Tuning a nanobody against a nickel-responsive regulator

The target is a nickel-responsive regulator from Archaea, possibly just one domain of it, and the binder is a nanobody (VHH).

Target sequence: MVVISVSLSAQELKEFEEVANRAGFSSRSDAVRDALSRFVSANSWASGMEGRVSCVVSIIYADRKKHHVHEVVHQYADIVHSSMHTHLEHRCVEQIVLDGDAEEVRKLLVELSAHKDVRITMSMF

Starting nanobody: QVQLVESGGGMVQPGGSLRLSCAASGFTFSRYLMSWVRRAPGKGPEWVSDINTNGGYKWYADSVKGRFTISRDNAKNTLYLQMNSLKPEDTALYYCARRARGKRGGFDHWGQGTQVTVSS

Predicted structure:
Amino acid sequence: MVVISVSLSAQELKEFEEVANRAGFSSRSDAVRDALSRFVSANSWASGMEGRVSCVVSIIYADRKKHHVHEVVHQYADIVHSSMHTHLEHRCVEQIVLDGDAEEVRKLLVELSAHKDVRITMSMF
Amino acid sequence: QVQLVESGGGMVQPGGSLRLSCAASGFTFSRYLMSWVRRAPGKGPEWVSDINTNGGYKWYADSVKGRFTISRDNAKNTLYLQMNSLKPEDTALYYCARRARGKRGGFDHWGQGTQVTVSS
């Protein structure tokens, strides 16, 4: 077992403890362990990719982000095989077929996920 | 042998329209991103527009956005550029270009170009 320390503002701690209590965690450590596990899982989709990969990425984002998302996708146009775009209410929903080197796929997905209002899911072929 | 043959250029007055075509042969057209690039007199090449394999993404240079429309017909192996509201600044030799698959930012083939001249 390894012990780590983190620094939080009073507001960050208050918000964390309120959420942890609503979610039913019995201890601060249990809530943190769950949060770390979810963080690792959410970010592990890139770690197993090697060589040439093909995948489908679904992204959901607010209309106001469209220009920025499309600029990012354009930087990786060489691995974008095909795409579909649907608009629902004030959100864009896109499915993008990627086919190319795993490193480039990983870079695109990381860059898209850096935008807090962009939701991403991925399916490998 | 990869061939890209542009057509549809000509002289037009400001505010006019032209439709450029690019006939592709010698490769599986539907598997490639395609581009239009132009070269104005005395200037270097300027990227105009890209389209992905199925037309789901289209990208435009700011200078042509809202006026030009890229499209493709994969059944006819043909790339198009519809140019509306033409300005003297659009005068250039227009090239159809194929982007290399699996490479970043490269063009591996293009045609001889078709001249567009916009003047009063």
């Amino acid at each position: 077992m390894v012990v780590i320390s983190v620094s939080l503002s009073a507001q960050e701690l208050k918000e964390f403890e309120e959420v942890a209590n609503r979610a039913g965690f019995s201890s601060r450590s249990d809530a943190v362990r769950d949060a770390l596990s979810r963080f690792v899982s959410a970010n592990s989709w890139a770690s197993g990719m090697e060589g040439r990969v093909s995948c489908v990425v679904s992204i959901i984002y607010a209309d106001r982000k469209k220009h920025h998302v499309h600029e990012v996708v354009h930087q990786y146009a060489d691995i974008v095989h095909s795409s579909m775009h649907t608009h629902l209410e004030h959100r864009c929903v896109e499915q993008i077929v990627l086919d190319g080197d795993a490193e480039e796929v990983r870079k695109l997905l990381v860059e898209l996920s850096a935008h807090k209002d962009v939701r991403i899911t991925m399916s490998m072929f | 042998q990869v061939q890209l043959v542009e057509s549809g250029g000509g002289m037009v007055q400001p505010g006019g329209s032209l439709r450029l075509s690019c006939a592709a042969s010698g490769f599986t057209f539907s598997r490639y991103l395609m581009s239009w690039v132009r070269r104005a007199p005395g200037k270097g090449p300027e990227w105009v527009s890209d389209i992905n394999t199925n037309g789901g993404y289209k990208w435009y240079a700011d200078s042509v956005k809202g006026r030009f429309t890229i499209s493709r017909d994969n059944a006819k192996n043909t790339l198009y550029l519809q140019m509306n509201s033409l300005k003297p600044e659009d005068t250039a030799l227009y090239y159809c270009a194929r982007r290399a698959r699996g490479k970043r930012g490269g063009f591996d083939h293009w045609g001889q170009g078709t001249q567009v001249t916009v003047s009063s």

The site centers on a helical stretch of the target from H70 to D78, the loop residue V80 and the strand from H81 to H85, with E94, I96 and D99 nearby. Numbering runs sequentially along each chain and follows no antibody scheme. All structures and binding outcomes here come from computer modelling, not from measurement.

Each mutant is made from the working design, meaning the best nanobody so far, and is compared with it. The mutations lie in the binder's three recognition loops, CDR1, CDR2 and CDR3.

Mutant 1. What happens with N52L and K103L, given that N52 in CDR2 hydrogen-bonds to target S83 and K103 in CDR3 only grazes target D78? Result: The mutant is expected to be a weaker binder, and the starting nanobody remains the working design. The model cannot place it reliably, so its contacts are unknown. Leucine cannot make asparagine's side-chain hydrogen bond, but either mutation could be responsible.

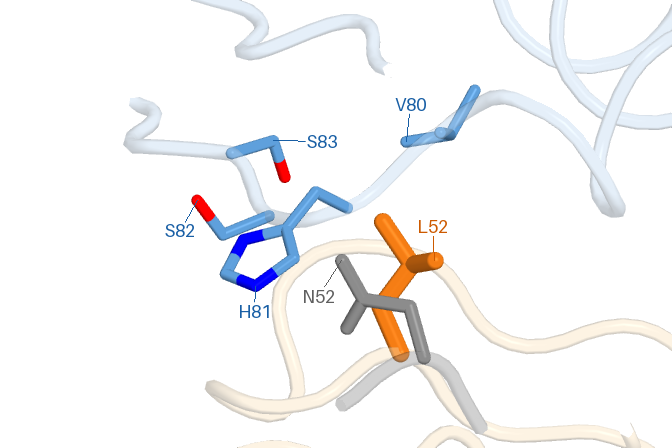
N52L beside target V80, H81, S82 and S83, with the old side chain in gray, the new one in orange and target residues in blue. Dashes in these pictures mark polar contacts in a single prediction; a bond that most other predictions lack is treated as absent in the text.

Mutant 2. How does N54V fare in CDR2, where the asparagine rests against target S82 and hydrogen-bonds to the backbone of target S83? Result: By the model, this mutant is less likely to bind, and it is dropped. No dependable pose emerges. Valine has no polar group to offer the target's backbone, which suggests that hydrogen bonding matters here.

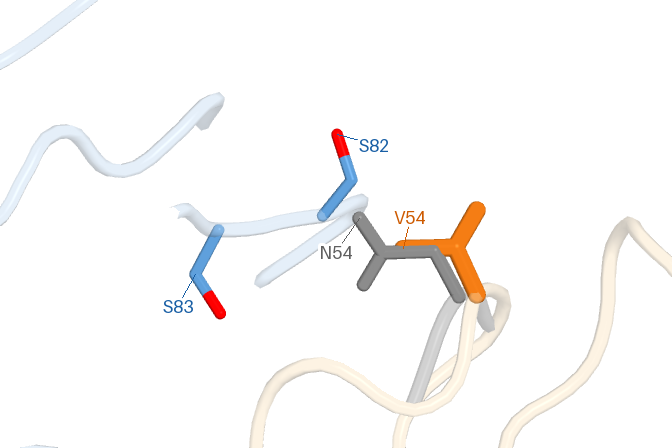
N54V near target S82 and S83, with the mutant laid onto the earlier design's pose.

Mutant 3. In CDR2, D50 hydrogen-bonds to target H74, while T53 lies against target H81 and bonds to its backbone. What do D50N and T53Q do? Result: A weaker binder is expected, so neither is kept. Its placement is too uncertain to show contacts. Removing the charge beside target H74 or lengthening the side chain beside target H81 could each disturb the fit.

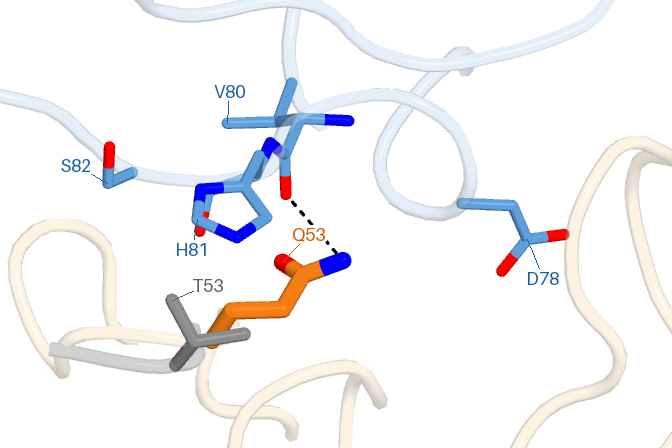
T53Q with target D78, V80, H81 and S82.

Mutant 4. What is the effect of R99H, at a CDR3 arginine that only brushes target D78? Result: The model rates the mutant less likely to bind, and R99 stays. There is no trustworthy pose, and the faint original contact does little to explain the loss. The arginine may support the loop's shape or supply useful positive charge near the acidic target residue.

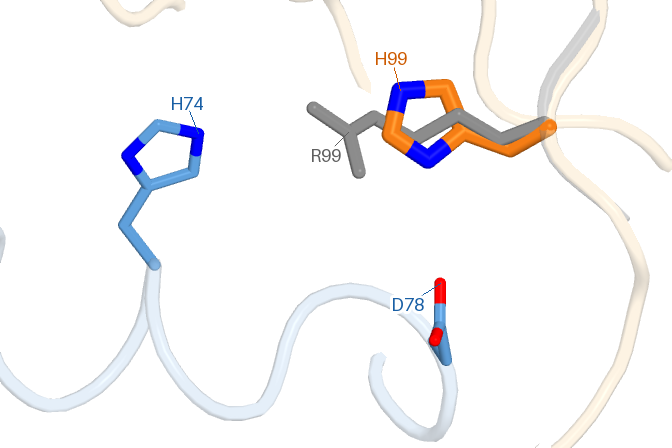
R99H near target H74 and D78, with the mutant laid onto the earlier design's pose.

Mutant 5. What follows from L33V, which shortens the CDR1 side chain resting on target A77? Result: This is expected to be a stronger binder, and it becomes the working design. V33 touches both A77 and D78 of the target, and the pose shifts. Binder D50 now packs against target H74, while binder N52 and N54 bond to the backbones of target V80 and H81, respectively. Binder N52 gives up its bond to target S83, and binder T53 loses its packing and backbone bond with target H81. The smaller side chain probably lets the nanobody settle more comfortably against the helix.

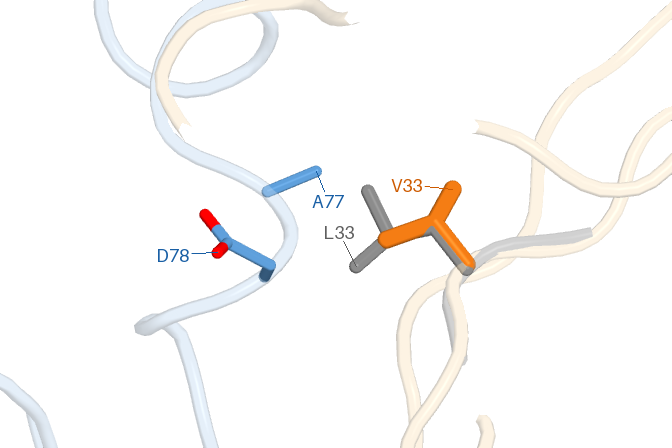
L33V with target A77 and D78, the earlier binder laid onto the mutant's pose.

Mutant 6. In the shifted pose, N54 of CDR2 touches target H81 and bonds to its backbone, while K103 of CDR3 lies against target Q75 and Y76 and forms a salt bridge with target E111. What comes of N54D with K103R? Result: The mutant is more likely to bind, by the model, and both mutations are carried forward. D54 packs against target H81 and S82 and bonds to the latter's backbone, whereas R103 holds no lasting contact. Aspartate may suit the strand well enough to offset the lost salt bridge, though the two effects cannot be separated.

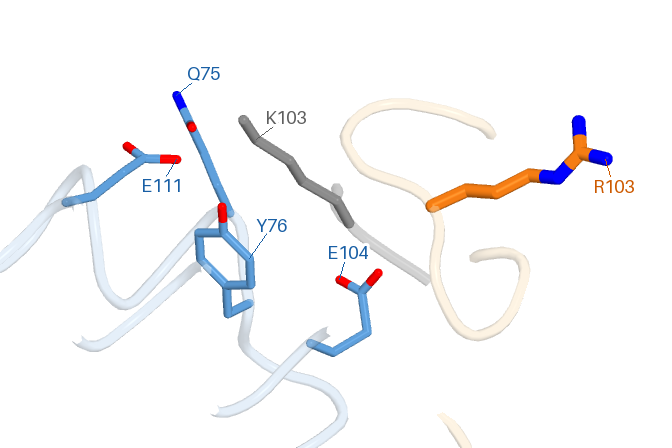
K103R with target Q75, Y76, E104 and E111.

Mutant 7. In CDR2, N52 now touches target A77 and bonds to the backbone of target V80, and T53 touches target D78 and bonds to target H81. How do N52T and T53G change things? Result: A stronger binder is expected, and the pair joins the working design. T52 sits against target V80, G53 has no steady partner, and binder D54 moves its backbone hydrogen bond from target S82 to S83. Together, the smaller residues may let the loop lie better along the strand.

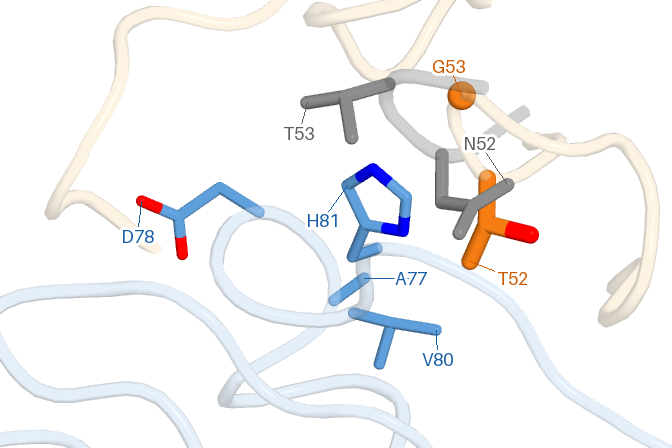
N52T and T53G with target A77, D78, V80 and H81.

Mutant 8. What about G56K with R104Y, where the backbone of G56 in CDR2 hydrogen-bonds to target H85 and R104 in CDR3 leans on target Q75? Result: The model finds this mutant far less likely to bind, and it is set aside. It yields no reliable pose. A side chain at position 56 may upset the backbone's approach to target H85, and losing the arginine could add to the cost.

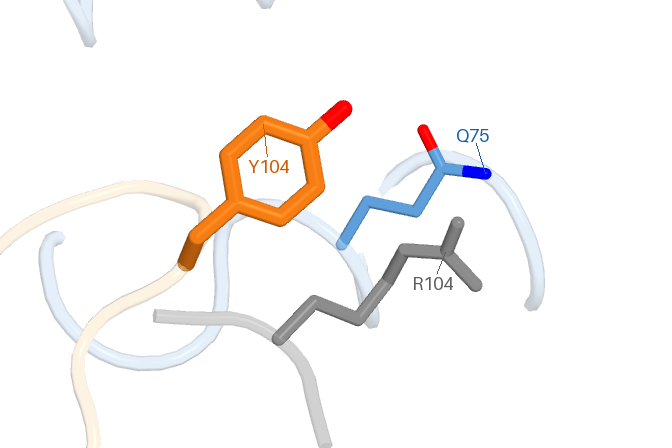
R104Y beside target Q75.

Mutant 9. How do D50E and G56R affect CDR2, where D50 bonds to target H74 and the G56 backbone bonds to target H85? Result: The mutant is expected to be a much weaker binder, leaving the working design unchanged. E50 still bonds to target H74 and packs against it. R56 touches target S83 and bonds to its backbone, but the bond to target H85 is gone, and binder R103 comes near the similarly charged target K107. The longer side chains may fit poorly despite finding partners.

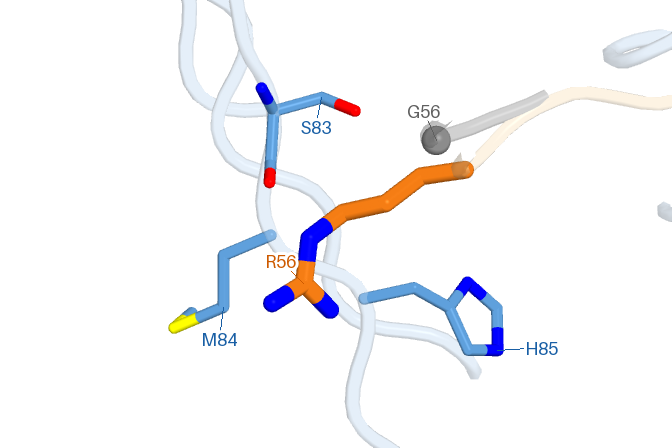
G56R with target S83, M84 and H85.

Mutant 10. D54 in CDR2 touches target S82 and bonds to both the backbone and side chain of target S83, while R103 in CDR3 has no stable contact. What happens when D54N and R103K restore the original residues? Result: Binding is far less likely, by the model, so D54 and R103 stay. N54 keeps the packing and the backbone bond but loses the bond to the serine's side chain, and the K103 backbone bonds to target D78. This agrees with mutant 6 and hints that aspartate is the better hydrogen-bond acceptor here, although the same two positions again change together.

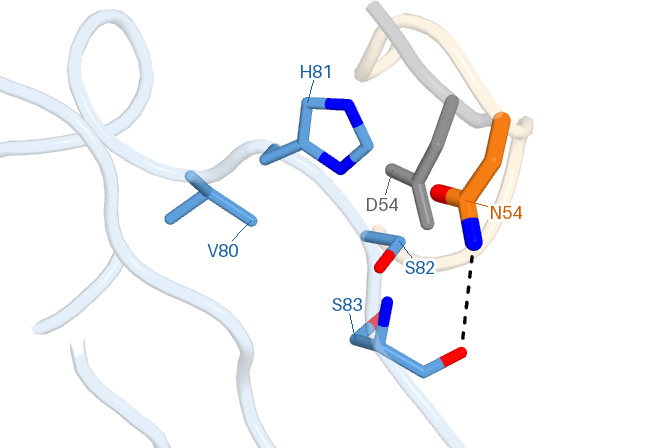
D54N with target V80, H81, S82 and S83.

Mutant 11. What do D50S and R101H bring, given that D50 in CDR2 bonds to target H74 and R101 in CDR3 sits near another positive charge, target R52? Result: A much weaker binder is expected, and both are discarded. S50 scarcely reaches target H74, H101 only skims target D78, and binder R31 gains contact with target H81. Any relief of charge repulsion seems to be outweighed, perhaps by the lost hydrogen bond.

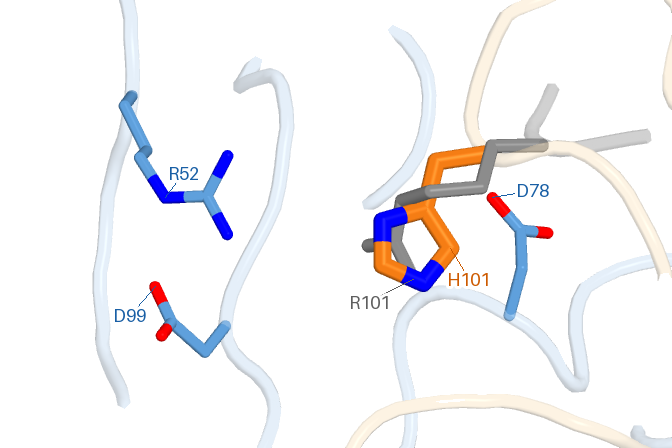
R101H with target R52, D78 and D99.

Mutant 12. How does the nanobody respond to V33Y and R104S, where V33 in CDR1 rests on target A77 and D78 and R104 in CDR3 on target Q75? Result: It is far less likely to bind, by the model, and the working design stands. The pose is different: Y33 bonds to target E17 and the backbone of target S26, and touches target A20, N21, S26 and S27, while S104 finds no steady partner. Tyrosine is probably too large for valine's place, so these contacts outside the site may simply reflect displacement.

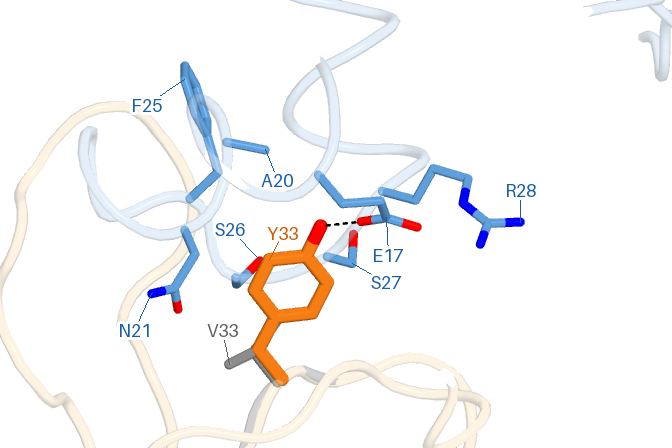
V33Y with target E17, A20, N21, S26 and S27, the earlier binder laid onto the mutant's pose.

Mutant 13. What is the outcome of T52I with R101Y, when T52 in CDR2 touches target V80 and R101 in CDR3 lies near target R52? Result: This mutant is expected to be a far weaker binder and is not kept. I52 touches target V80 and S82, and Y101 makes only glancing contact with target R52 and D78. The contacts do not explain so large a drop, though both mutants with a larger hydrophobic residue at position 52 lose ground, as do both that replace R101.

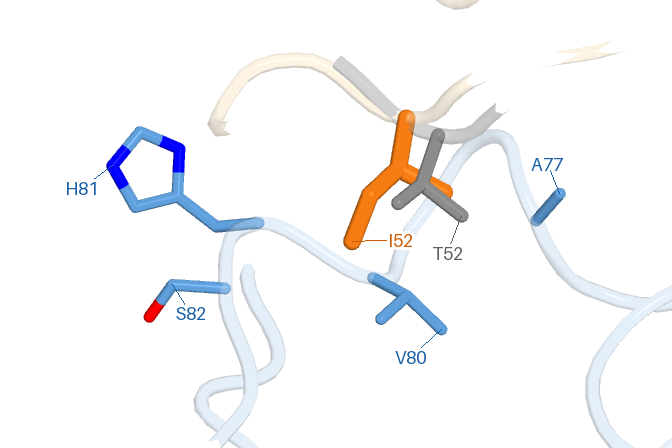
T52I with target A77, V80, H81 and S82.

Mutant 14. What does G56Y do on its own, at the CDR2 glycine whose backbone bonds to target H85? Result: The model makes binding less likely, and glycine is retained. Y56 packs against target H70 and H85 and bonds to target E94, but the backbone bond disappears. Binder Y57 loses contact with target S83, and binder G102 now bonds to target D78 through the backbones of both. The added contacts apparently cannot make up for the arrangement that glycine allows.

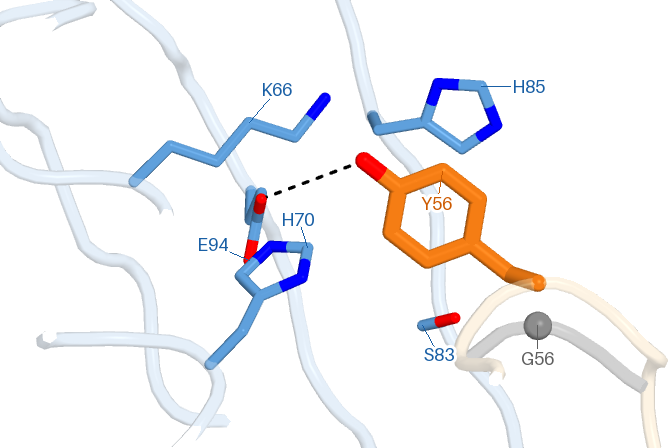
G56Y with target K66, H70, S83, H85 and E94.

Mutant 15. W59 in CDR2 covers target V73, H74 and A77 and hydrogen-bonds to the backbone of target H70. What happens with W59L? Result: A much weaker binder is expected, so the tryptophan stays. The model settles on no credible pose. Leucine is hydrophobic too, but it lacks the broad ring and the NH donor that probably anchor the nanobody on this helix.

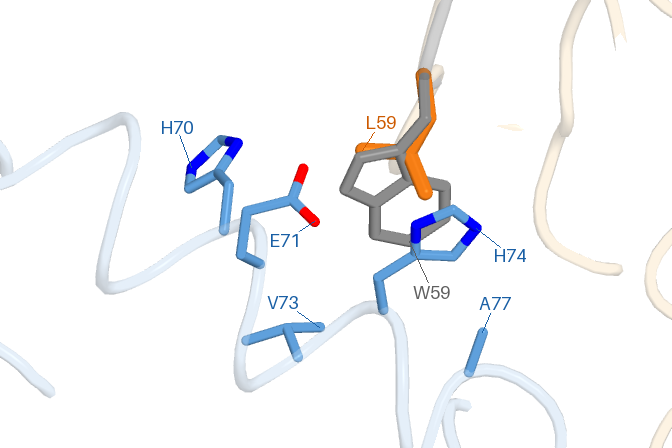
W59L near target H70, V73, H74 and A77, with the mutant laid onto the earlier design's pose.

Mutant 16. How do D54H and R104S fare, where D54 in CDR2 touches target S82 and bonds to target S83, and R104 in CDR3 touches target Q75? Result: By the model, the mutant is less likely to bind, and neither mutation is adopted. H54 rests against target H81 without the hydrogen bonds, and S104 hardly meets target Q75. Losing the polar links to the strand is a plausible cause, though the shorter side chain at position 104 may contribute.

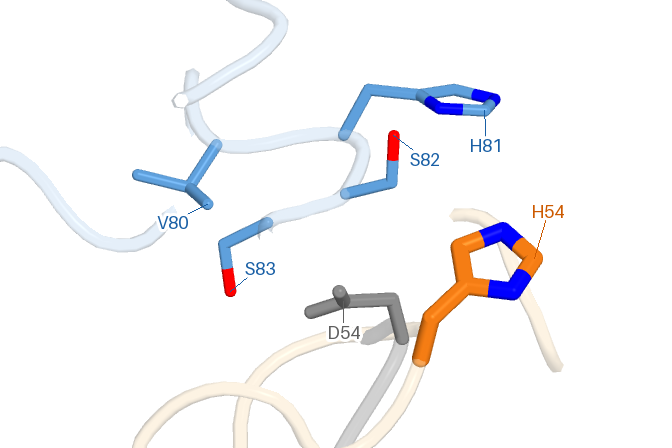
D54H with target V80, H81, S82 and S83.

Mutant 17. What comes of G106A, at a CDR3 glycine with no persistent target contact? Result: The mutant is expected to be a stronger binder and becomes the working design. A106 has no steady contact either, but binder R31 gains a salt bridge with target D99. The effect is presumably indirect, perhaps because alanine limits the flexibility of CDR3.

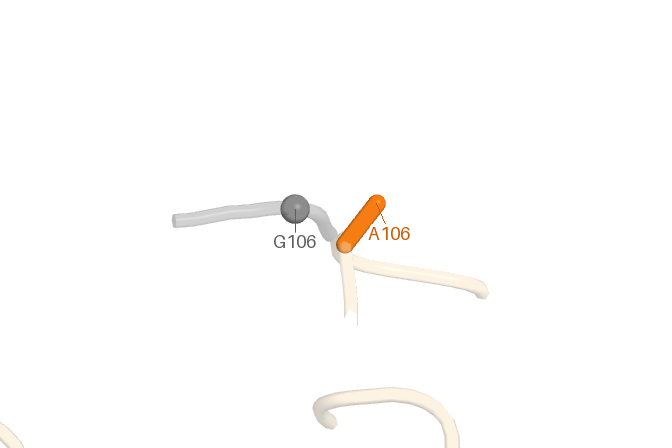
G106A, with no target residue close enough to be drawn.

Mutant 18. What is the effect of G56L, where the CDR2 backbone bonds to target H85? Result: A weaker binder is expected, and the mutation is left out. L56 only grazes target S83, the bond to target H85 is lost, and binder D54 no longer touches target H81. As with the other replacements here, a large side chain seems to disturb how the loop meets the strand.

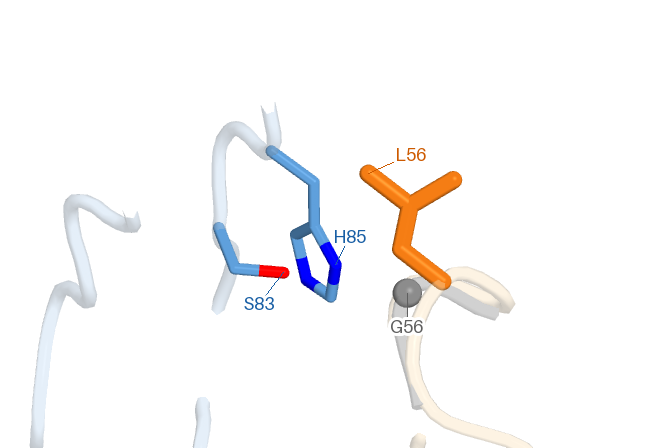
G56L with target S83 and H85.

The best design overall is mutant 17, which carries L33V, N52T, T53G, N54D, K103R and G106A. It is expected to be a much stronger binder than the starting nanobody, and its interface is predicted with confidence.

Final nanobody: QVQLVESGGGMVQPGGSLRLSCAASGFTFSRYVMSWVRRAPGKGPEWVSDITGDGGYKWYADSVKGRFTISRDNAKNTLYLQMNSLKPEDTALYYCARRARGRRGAFDHWGQGTQVTVSS

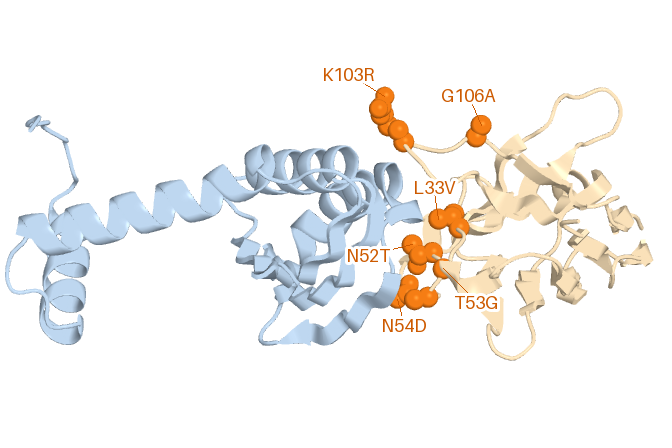
The whole final complex, with the target in pale blue, the binder in pale orange and the side chains that differ from the start as orange spheres.

What does this target want from a binder? The predictions favor an interface carried mainly by CDR2, with two aromatic residues at its center. Binder W59 lies on target V73, H74 and A77, and leucine is a poor substitute. Binder Y57, never mutated here, spans the helix and strands and bonds to target E94.

Around them, the predictions favor short acidic side chains, with binder D50 facing target H74 and binder D54 facing target S83, along with compact residues at binder positions 52 and 53. These preferences rest mostly on paired mutations. Single mutations support valine at binder position 33, against target A77 and D78, glycine at 56, whose backbone reaches target H85, and alanine at 106. In the binder's CDR3, they also support keeping R99, while the case for R101, R103 and R104 comes only from pairs.

The changes to avoid, by the model, are bulky residues at binder positions 33 and 56, larger hydrophobic ones at 52, and replacement of D50, D54 or W59. Added contacts are not enough on this surface: the predictions favor side chains that preserve the fit of CDR2 against the helix and strand.